Engineer: The target is methionyl-tRNA formyltransferase from Gammaproteobacteria.
Target sequence: MDAGKQVEKRADGTAKPEVQDETLVTYAEKLSKEEARIDWSLSAAQLERCIRAFNPWPMSWLEIEGQPVKVWKASVIDTTTKAAPGTILEANKQGIQVATGDGILNLLSMQPAGKKAMSVQDLLNSRREWFVPGNRLA
Starting nanobody: QVQLVETGGGLVQPGGSLRLSCTASGFSISFKLMTWYRQAPGKQRELVAVISRSGSETNYTDSVRGRFTISRDNTKNMVYLQMNSLKPEDTAVYYCNVGLGDSWGQGTQVTVSS

Structure prediction before any mutation:
């Protein structure tokens, strides 16, 4: 339940005794979602744990072309890379491989804004331009 | 298994201080925004304080702002609530939680009474 939707209840400008201040709840919700943004400087192992821990709420996410894209599933590839964190290394039906601070995170299932969660294979069929090797995810 | 254990409550006079501790086990709090809630007799549980996963951002409900301080030690997997200038209306069972979670431990009783 999103109690933060009640933050606009300032009826008549009066504060009522005992009314939970929804401002703090809204603050916590926003911060929780902001902290669920994938930080590519972390290790792939840490990110995989975060992805599982944030599922189903608030969901790990990354931004592509100004839109949030949720990450539902990823795996760790036990290989070193010299690419800067966030760099797309490969994008194919086996996944989208992204450099991290330590190791490679392989994205397997994602959810574009307003769409259902889908496999990366399906996502690449419609959005291959989002995942060009060499580009950095934000 | 995930567990949060609150300690440090007690009976204290108005104006006094207490330091609550929250020990997490079964997971690392370093990835998580952490919270303190309280529940006074006959009232619903209310969010009291929030701390970001790094500890760099905190916020409080208005009734405790300036008197309570939330902090964390990610290396010890612990969260704290320093409560100063306690008032009778702070009497409640205090709970820590992961984010805005709905799973609760036993809590720790704080009673402020002359």
């Amino acid at each position: 339940m999103d109690a933060g939707k009640q933050v606009e209840k300032r009826a008549d400008g009066t504060a009522k005794p005992e009314v939970q201040d929804e401002t703090l709840v809204t603050y916590a919700e926003k911060l929780s979602k902001e902290e669920a943004r994938i930080d590519w400087s972390l290790s792939a192992a840490q990110l995989e744990r975060c992805i599982r821990a944030f599922n189903p709420w608030p969901m790990s996410w990354l931004e592509i072309e100004g839109q949030p894209v949720k990450v539902w599933k990823a795996s760790v590839i036990d290989t070193t890379t010299k690419a800067a964190p966030g760099t797309i290394l490969e994008a194919n039906k086996q996944g989208i491989q992204v450099a991290t601070g330590d190791g490679i995170l392989n994205l397997l299932s994602m959810q574009p804004a307003g769409k259902k969660a889908m496999s990366v294979q399906d996502l690449l069929n419609s959005r291959r331009e989002w995942f060009v090797p060499g580009n950095r995810l934000a | 298994q995930v567990q949060l254990v609150e300690t440090g409550g007690g009976l204290v006079q108005p104006g006094g201080s207490l330091r609550l501790s929250c020990t997490a086990s079964g997971f690392s709090i370093s990835f998580k925004l952490m919270t303190w809630y309280r529940q006074a007799p006959g009232k619903q549980r209310e969010l009291v304080a929030v701390i970001s996963r790094s500890g760099s951002e905190t916020n409080y409900t208005d009734s405790v702002r300036g008197r309570f301080t939330i902090s964390r030690d990610n290396t010890k997997n612990m969260v704290y609530l320093q409560m100063n200038s306690l008032k009778p209306e702070d009497t409640a069972v205090y709970y820590c939680n992961v984010g805005l979670g709905d799973s609760w431990g036993q809590g720790t009783q704080v009673t402020v009474s002359s």
The structures here are computed, and so is the direction of every binding change; no measurement has confirmed either. Residue numbers count straight along each chain. The first round has two swaps, L to Q at position 33 in CDR1 and V to A at position 50 in CDR2. Does this double variant enhance binding of the nanobody to the target?

Analyst: No, the prediction is reduced binding, so the starting design stays the running best. In that design, the nanobody's L33 rests against A28, L31 and S32 of the target, and V50 sits on L24, Y27 and A28. Q33 gains hydrogen bonds to S32 and to the backbone of A28, but A50 is left with only slight contact to L24 and Y27. My inference is that the new polar bonds don't repay the lost greasy contact. The two swaps came together, so neither can be blamed alone.

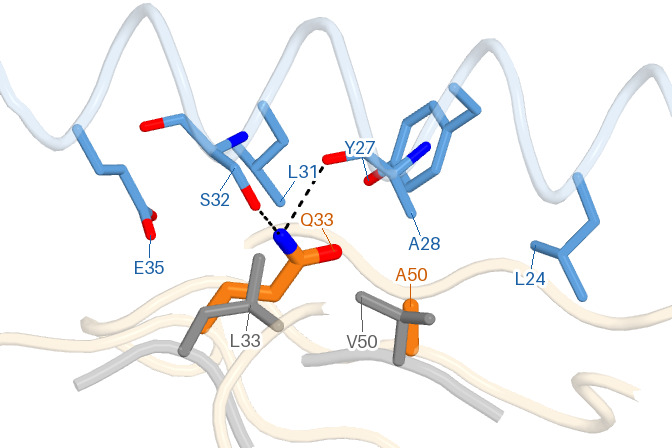
Close-up of L33Q and V50A, with the old side chains in gray, the new ones in orange and target residues including L24, Y27, A28 and L31 in blue. The close-ups each come from a single predicted structure, whose polar contacts are dashed; the text counts only contacts that most of the models share.

Engineer: Next, two swaps in CDR2: S to Q at position 52 and E to D at position 57. Does the pair compromise binding relative to the running best?

Analyst: Yes, it is predicted to compromise it severely, and the running best stands. Before the change, S52 lies against the target's L31, while E57 hydrogen-bonds to Y27 and also touches L31. With Q52 and D57, the model can't settle on how the two proteins fit together, so there are no new contacts to trust. One possible reason is that D is shorter than E and may reach Y27 less well, but the pair doesn't show which swap matters.

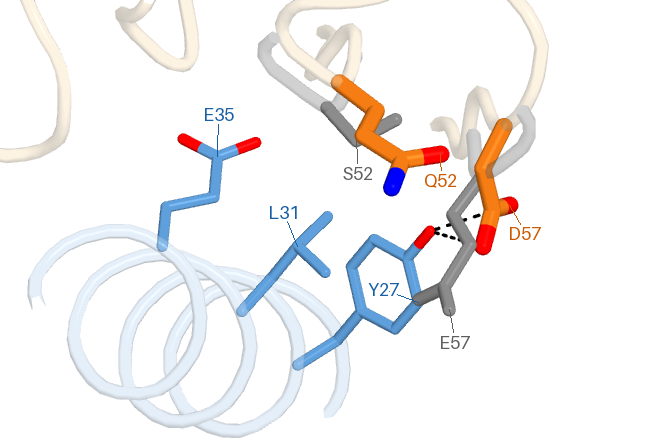
Close-up of S52Q and E57D, with target residues Y27, L31 and E35.

Engineer: Now a single swap, L to Y at position 33. I'm curious whether it leaves the target bound more firmly than the running best does.

Analyst: No, much less firmly, by prediction, and it isn't carried forward. L33 fits against A28, L31 and S32 on the target. Y33 is bulkier and has a polar hydroxyl, and the modelled complex loses its reliable arrangement. Since this is the only change, the drop belongs to Y33. I'd infer that the space beside those helix residues suits a compact, greasy side chain better than a large ring.

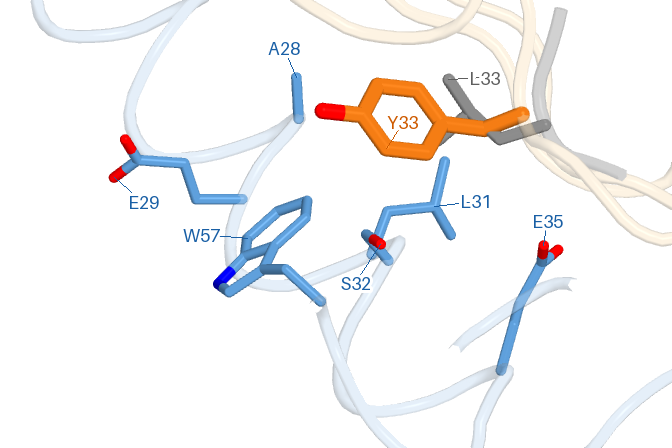
Close-up of L33Y, with target residues including A28, L31, S32 and E35.

Engineer: Two CDR2 swaps again: S to D at position 52 and N to F at position 59. What would you expect them to do to the strength of binding, if anything?

Analyst: Probably weaken it, and by a large margin; the running best is unchanged. S52 touches L31 of the target, and N59 rests on L24 and Y27. With D52 and F59 in place, the computed complex has no dependable placement, so the contacts can't say what went wrong. A charged D beside a greasy L is a plausible problem, as is the bulk of F, but this round can't separate them.

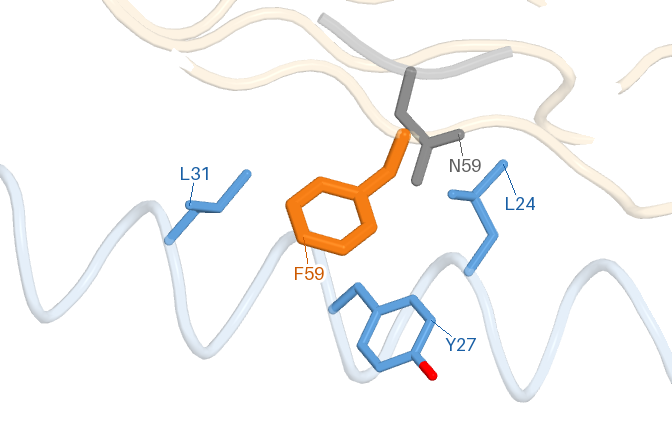
Close-up of N59F from the variant that also carries S52D, with target residues L24, Y27 and L31.

Engineer: Over to CDR3, with L to H at position 100. Would making this swap in the running best improve our hit against the target?

Analyst: No, it's predicted to be a large setback, so L100 stays. In the running best, L100 lies against the target's A28 and E29. H100 puts a polar ring where there was a purely greasy side chain, and the model no longer finds a trustworthy fit. The likely reason is that H gives up hydrophobic contact at A28, though without a reliable structure that remains an inference.

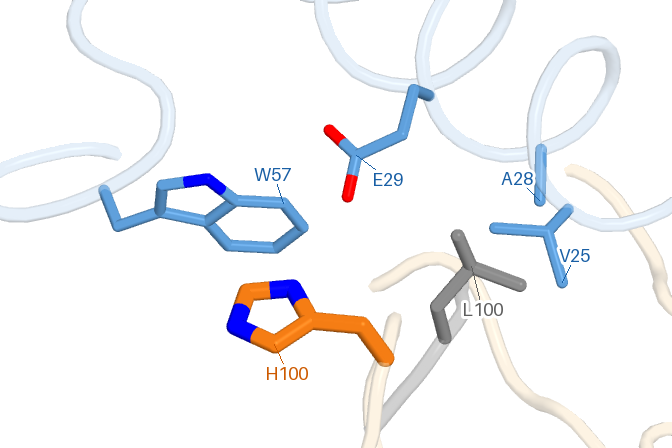
Close-up of L100H, with target residues V25, A28, E29 and W57.

Engineer: Back at position 59, the swap is N to R. Does this variant enhance binding to the target?

Analyst: No, binding is predicted to be essentially unaltered, and the running best is kept. N59 rests against L24 and Y27 on the target, and R59 touches the same two residues, although the binder shifts a little as a whole. R is longer and positively charged, but it gains no new partner here. That probably explains the level result: the original contacts survive and nothing is added.

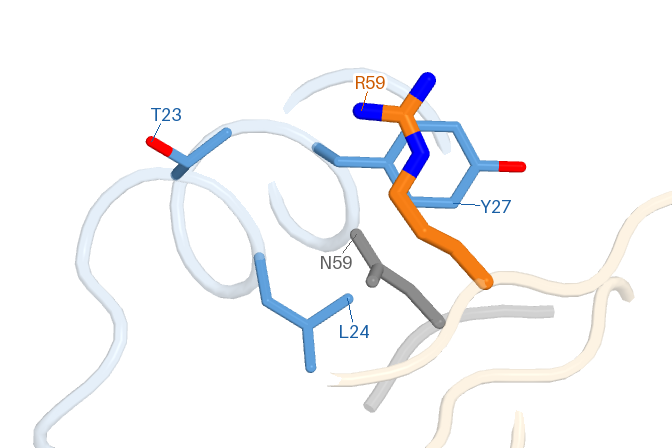
Close-up of N59R, with target residues T23, L24 and Y27.

Engineer: Two CDR1 swaps this time: F to L at position 31 and L to Y at position 33. Does the pair compromise binding relative to the running best?

Analyst: Yes, the predicted loss is large, and neither swap is carried forward. F31 sits against Q46 and C50 of the target, with L33 on A28, L31 and S32. The variant has no reliable modelled arrangement. Y33 alone already gave a drop of this kind, so it's enough to account for the result. Whether L31 on the binder does any harm of its own is still open.

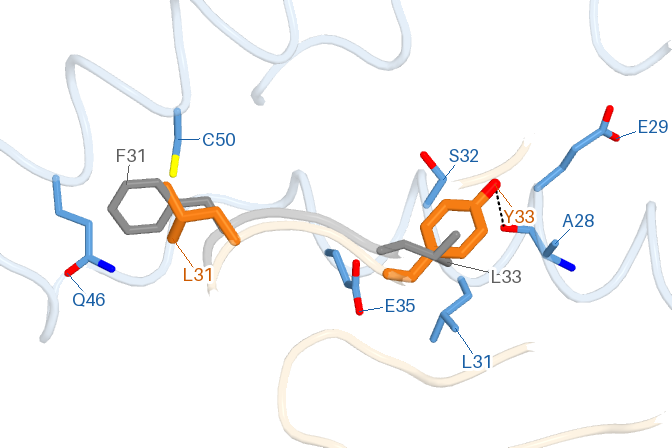
Close-up of F31L and L33Y, with target residues including A28, L31, Q46 and C50.

Engineer: N to F at position 59 now comes on its own, without the change at S52. I'd like your insight on whether it leaves the target bound more firmly than the running best does.

Analyst: No, far less firmly, according to the prediction, so N59 remains. This tells us something about the earlier pair with D52: F59 is sufficient by itself for a large predicted loss. N59 rests on L24 and Y27, and R59 kept those contacts, but with F59 the model can't place the complex. Length alone isn't the problem, then, since R is long too. A rigid, greasy ring seems to be what this spot won't accept.

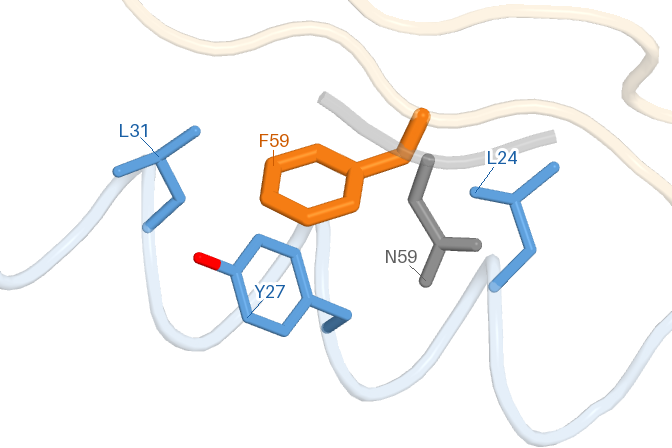
Close-up of N59F as a single swap, with target residues L24, Y27 and L31.

Engineer: Position 100 again, now L to F. What would you expect this to do to the strength of binding, if anything?

Analyst: Probably weaken it a great deal, and the running best holds. F keeps the greasy character of L100, which touches A28 and E29 on the target, yet the computed complex still loses its settled placement. So hydrophobicity alone isn't enough at this position. Shape probably counts as well, with the flat ring of F a poorer match than the branched side chain of L.

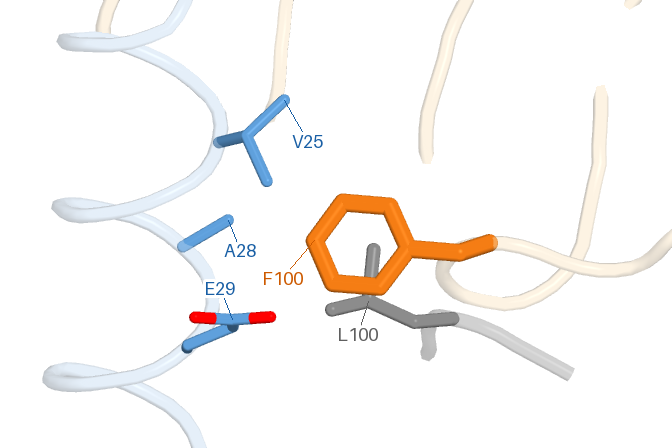
Close-up of L100F, with target residues V25, A28 and E29.

Engineer: The next two swaps are R to I at position 53 and E to Y at position 57, both in CDR2. Would they improve our hit against the target?

Analyst: No, a severe setback is predicted, and both original residues stay. R53 bonds to the target's E35 twice, once through its own backbone and once from its side chain to E35's backbone. E57 hydrogen-bonds to Y27 and touches L31. I53 has no polar group in its side chain and no positive charge to offer the acidic E35, which may be part of the trouble. There's no trustworthy new fit to check, and the swaps aren't separated.

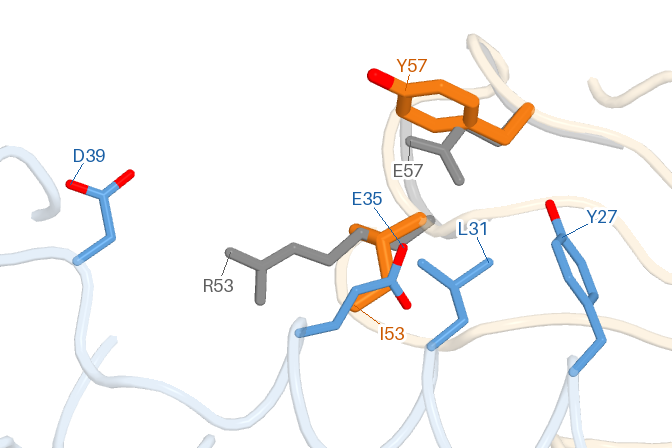
Close-up of R53I and E57Y, laid onto the earlier design's pose, with target residues Y27, L31, E35 and D39.

Engineer: Position 53 alone now, R to N. Does this variant enhance binding to the target?

Analyst: No, it's predicted to leave binding about where it was, so R53 is kept. N53 still rests against E35 and keeps the hydrogen bond made by its own backbone. What goes is the side-chain bond to E35's backbone. Since the score for losing it is close to nothing, that bond probably contributes little, and a smaller polar residue seems able to do the job here.

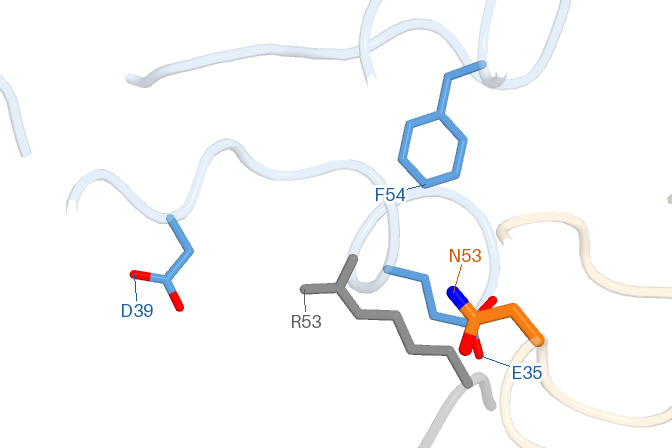
Close-up of R53N, with target residues E35, D39 and F54.

Engineer: A pair across two loops: L to V at position 33 and L to F at position 100. Does it compromise binding relative to the running best?

Analyst: Yes, it's predicted to, and the running best stays. V33 keeps only L31, losing L33's contacts with A28 and S32. F100 spreads over V25, A28, E29 and W57 of the target, more than L100 reaches. Elsewhere, K32 gives up its hydrogen bond to the backbone of A53. The broader contact at position 100 evidently doesn't pay for the rest, and the shorter V is a likely part of the cost, though the pair doesn't prove it.

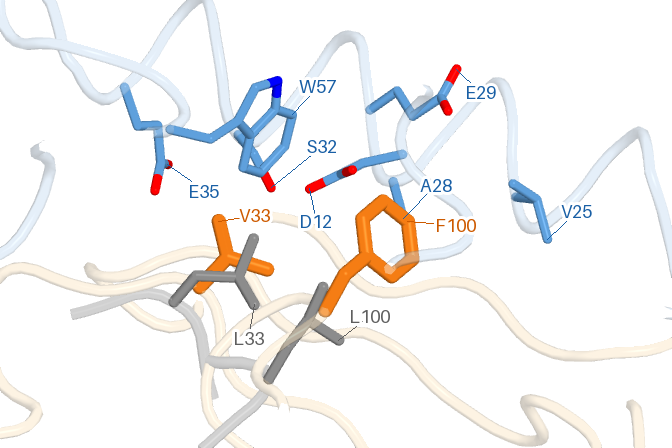
Close-up of L33V and L100F, with target residues including V25, A28, E29 and W57.

Engineer: Next come F to Q at position 31 and L to R at position 100. I'm curious whether the pair leaves the target bound more firmly than the running best does.

Analyst: No, much less firmly, by prediction, and nothing is carried forward. Two greasy side chains give way to polar ones: F31, which sits on Q46 and C50, and L100, which touches A28 and E29. R100 might have been expected to pair with the acidic E29, but the model offers no dependable structure showing that. Lost hydrophobic contact is the simplest inference, with the blame undivided between the two.

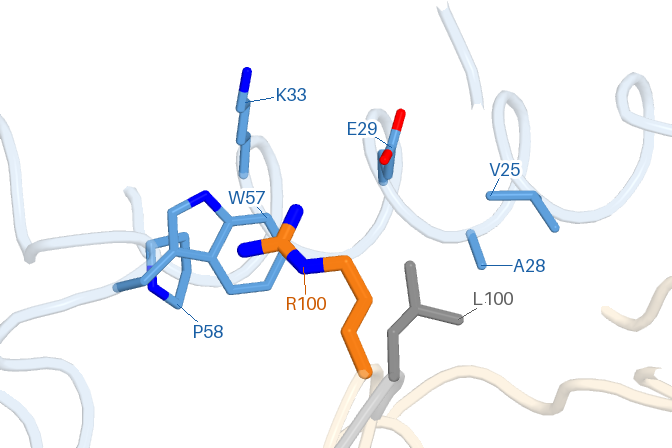
Close-up of L100R from the variant that also carries F31Q, laid onto the earlier design's pose, with target residues including A28, E29, K33 and W57.

Engineer: One CDR2 swap, S to R at position 52. What would you expect it to do to the strength of binding, if anything?

Analyst: Probably weaken it, so S52 stays. R52 still touches the target's L31, as S52 does, but the binder shifts. L33 picks up a backbone hydrogen bond to E35, while E57 moves off L31 and rests against Y27. Those gains and losses look nearly even, so the contacts don't really explain the drop. The bulk of R may be forcing the shift, but that's only a guess.

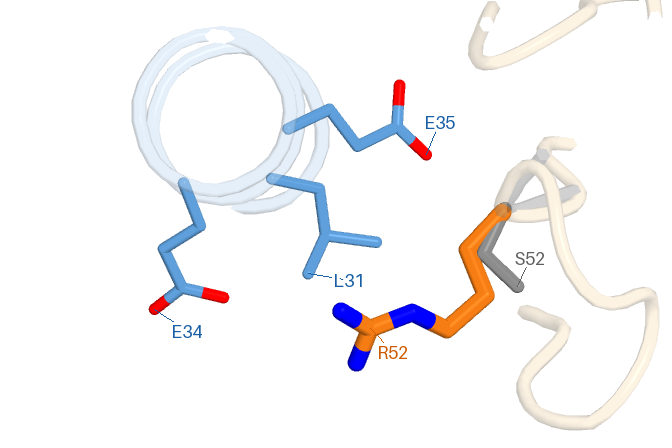
Close-up of S52R, with target residues L31, E34 and E35.

Engineer: Two swaps again: K to W at position 32 in CDR1 and E to N at position 57 in CDR2. Would they improve our hit against the target?

Analyst: Yes, a clear improvement is predicted, and this double variant becomes the running best. K32 had a hydrogen bond to the backbone of A53; W32 gives that up and lies against A53 and F54 instead. N57 has only faint contact with Y27 and L31, where E57 had a hydrogen bond and closer packing. The aromatic W beside the target's aromatic F54 is the likelier source of the gain, but the swaps arrived together, so N57 may have helped too.

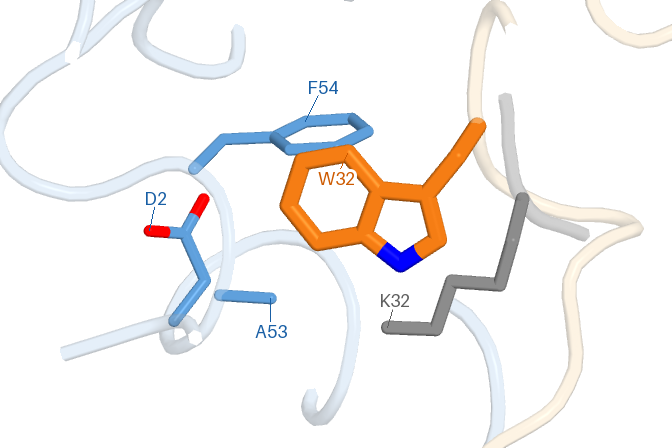
Close-up of K32W from the variant that also carries E57N, with target residues D2, A53 and F54.

Engineer: Starting from that new running best, the swap is W to R at position 32, with N57 left in place. Does it enhance binding to the target?

Analyst: Yes, it's predicted to enhance binding further, and R32 is carried forward with N57. R32 keeps the contact with F54 but drops A53. The binder shifts: F31 trades C50 for L42, L33 lets go of A28, and D62 ends up near the target's D21, where like charges should repel. The gain comes in spite of that. R can pair its positive charge with an aromatic ring such as F54, which may be why it does well here.

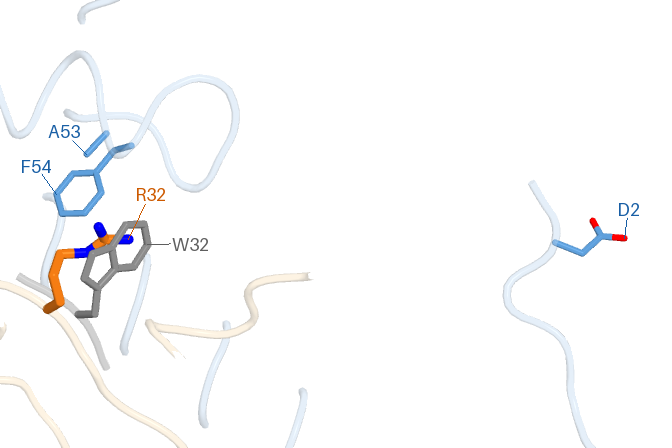
Close-up of W32R, with target residues D2, A53 and F54.

Engineer: In CDR3, G to S at position 101. Does this compromise binding relative to the running best?

Analyst: Yes, the prediction is weaker binding, so G101 stays. G101 has no steady contact with the target, and S101 only brushes M1. Oddly, the surroundings look better: F31 recovers C50, L33 recovers A28, and D62 is no longer crowded by D21. The contacts therefore don't explain the loss. G is the most flexible residue, so S may stiffen the loop, but nothing here confirms it.

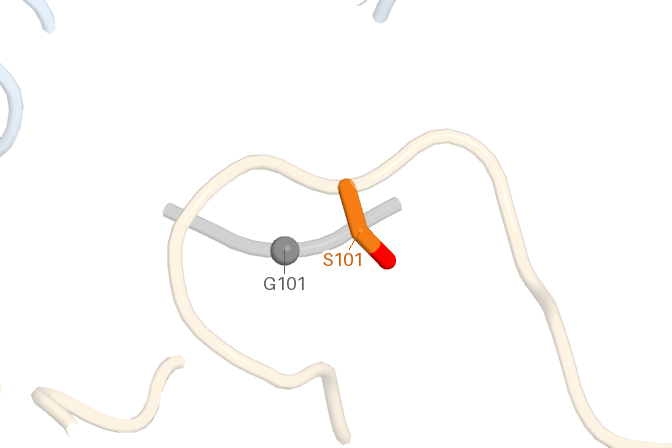
Close-up of G101S, where no target residue is close enough to be drawn.

Engineer: Then N to W at position 59 together with L to R at position 100. Do these leave the target bound more firmly than the running best does?

Analyst: No, far less firmly, by prediction, and the running best is unchanged. N59 rests on L24 and Y27 of the target, and L100 on A28 and E29. The variant has no reliable modelled fit. W59 is another large aromatic at a position where F59 alone did badly, and R100 again replaces a greasy side chain with a charged one. Either could be responsible, and the pair doesn't say which.

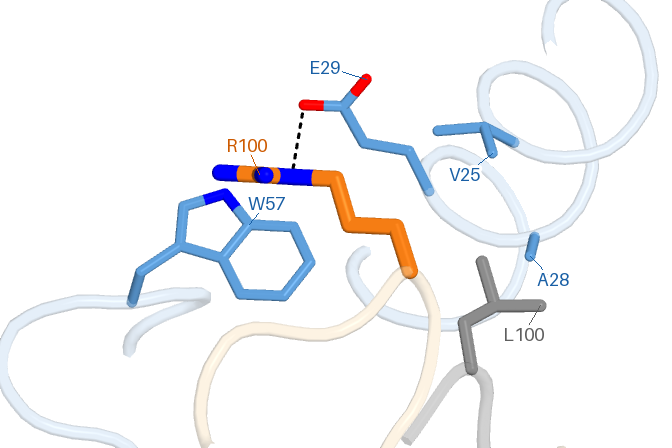
Close-up of L100R from the variant that also carries N59W, with target residues V25, A28, E29 and W57.

Engineer: So which design finishes as the best, and what does this target want from a binder?

Analyst: The best is the starting nanobody with R at position 32 and N at position 57, predicted to bind far better than the start. The model is only moderately confident in its interface.
Final design: QVQLVETGGGLVQPGGSLRLSCTASGFSISFRLMTWYRQAPGKQRELVAVISRSGSNTNYTDSVRGRFTISRDNTKNMVYLQMNSLKPEDTAVYYCNVGLGDSWGQGTQVTVSS

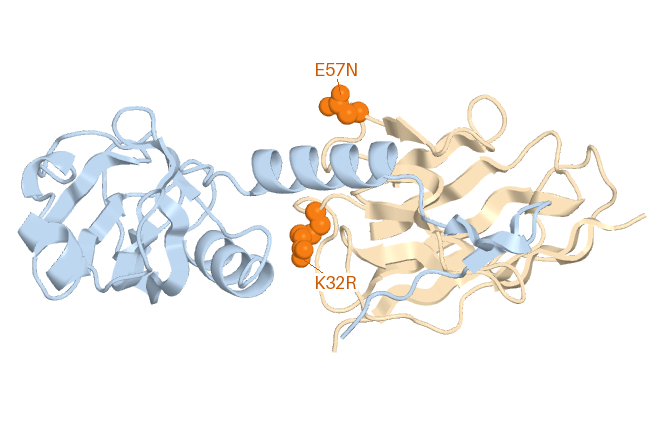
The whole final complex, with the target in pale blue, the binder in pale orange and the side chains that differ from the start as orange spheres.

Analyst: The predictions favor a greasy core on the binder, set against the target's L24, Y27, A28 and L31. L100 matters most clearly: H and F each fail badly alone, and R fails in both pairs that include it. L33 also looks best as it is, since Y fails alone, while Q and V appear only in losing pairs. V50 and F31 probably belong to this core, but they were changed only alongside other residues. L47, on L24 and V25, was never tested.

Around that core, position 32 wants a side chain that can lie against F54, and R is predicted to beat W there. Position 59 accepts N or R but not F, and W fares no better in its one pairing. Position 53, beside E35, tolerates R or N; I fails, though only together with Y57. S52 is best left small, since R alone weakens binding and Q and D sit in failed pairs. N57 belongs to the winning design, but its own share is unknown. G101 is worth keeping even without a steady contact.

What to avoid, then, is bulky aromatic rings at 33, 59 and 100, and polar or charged replacements at 100. One loose end is D62, which sits close to the target's D21 in the final model. Removing that like-charge clash is a reasonable idea, but no round tests it.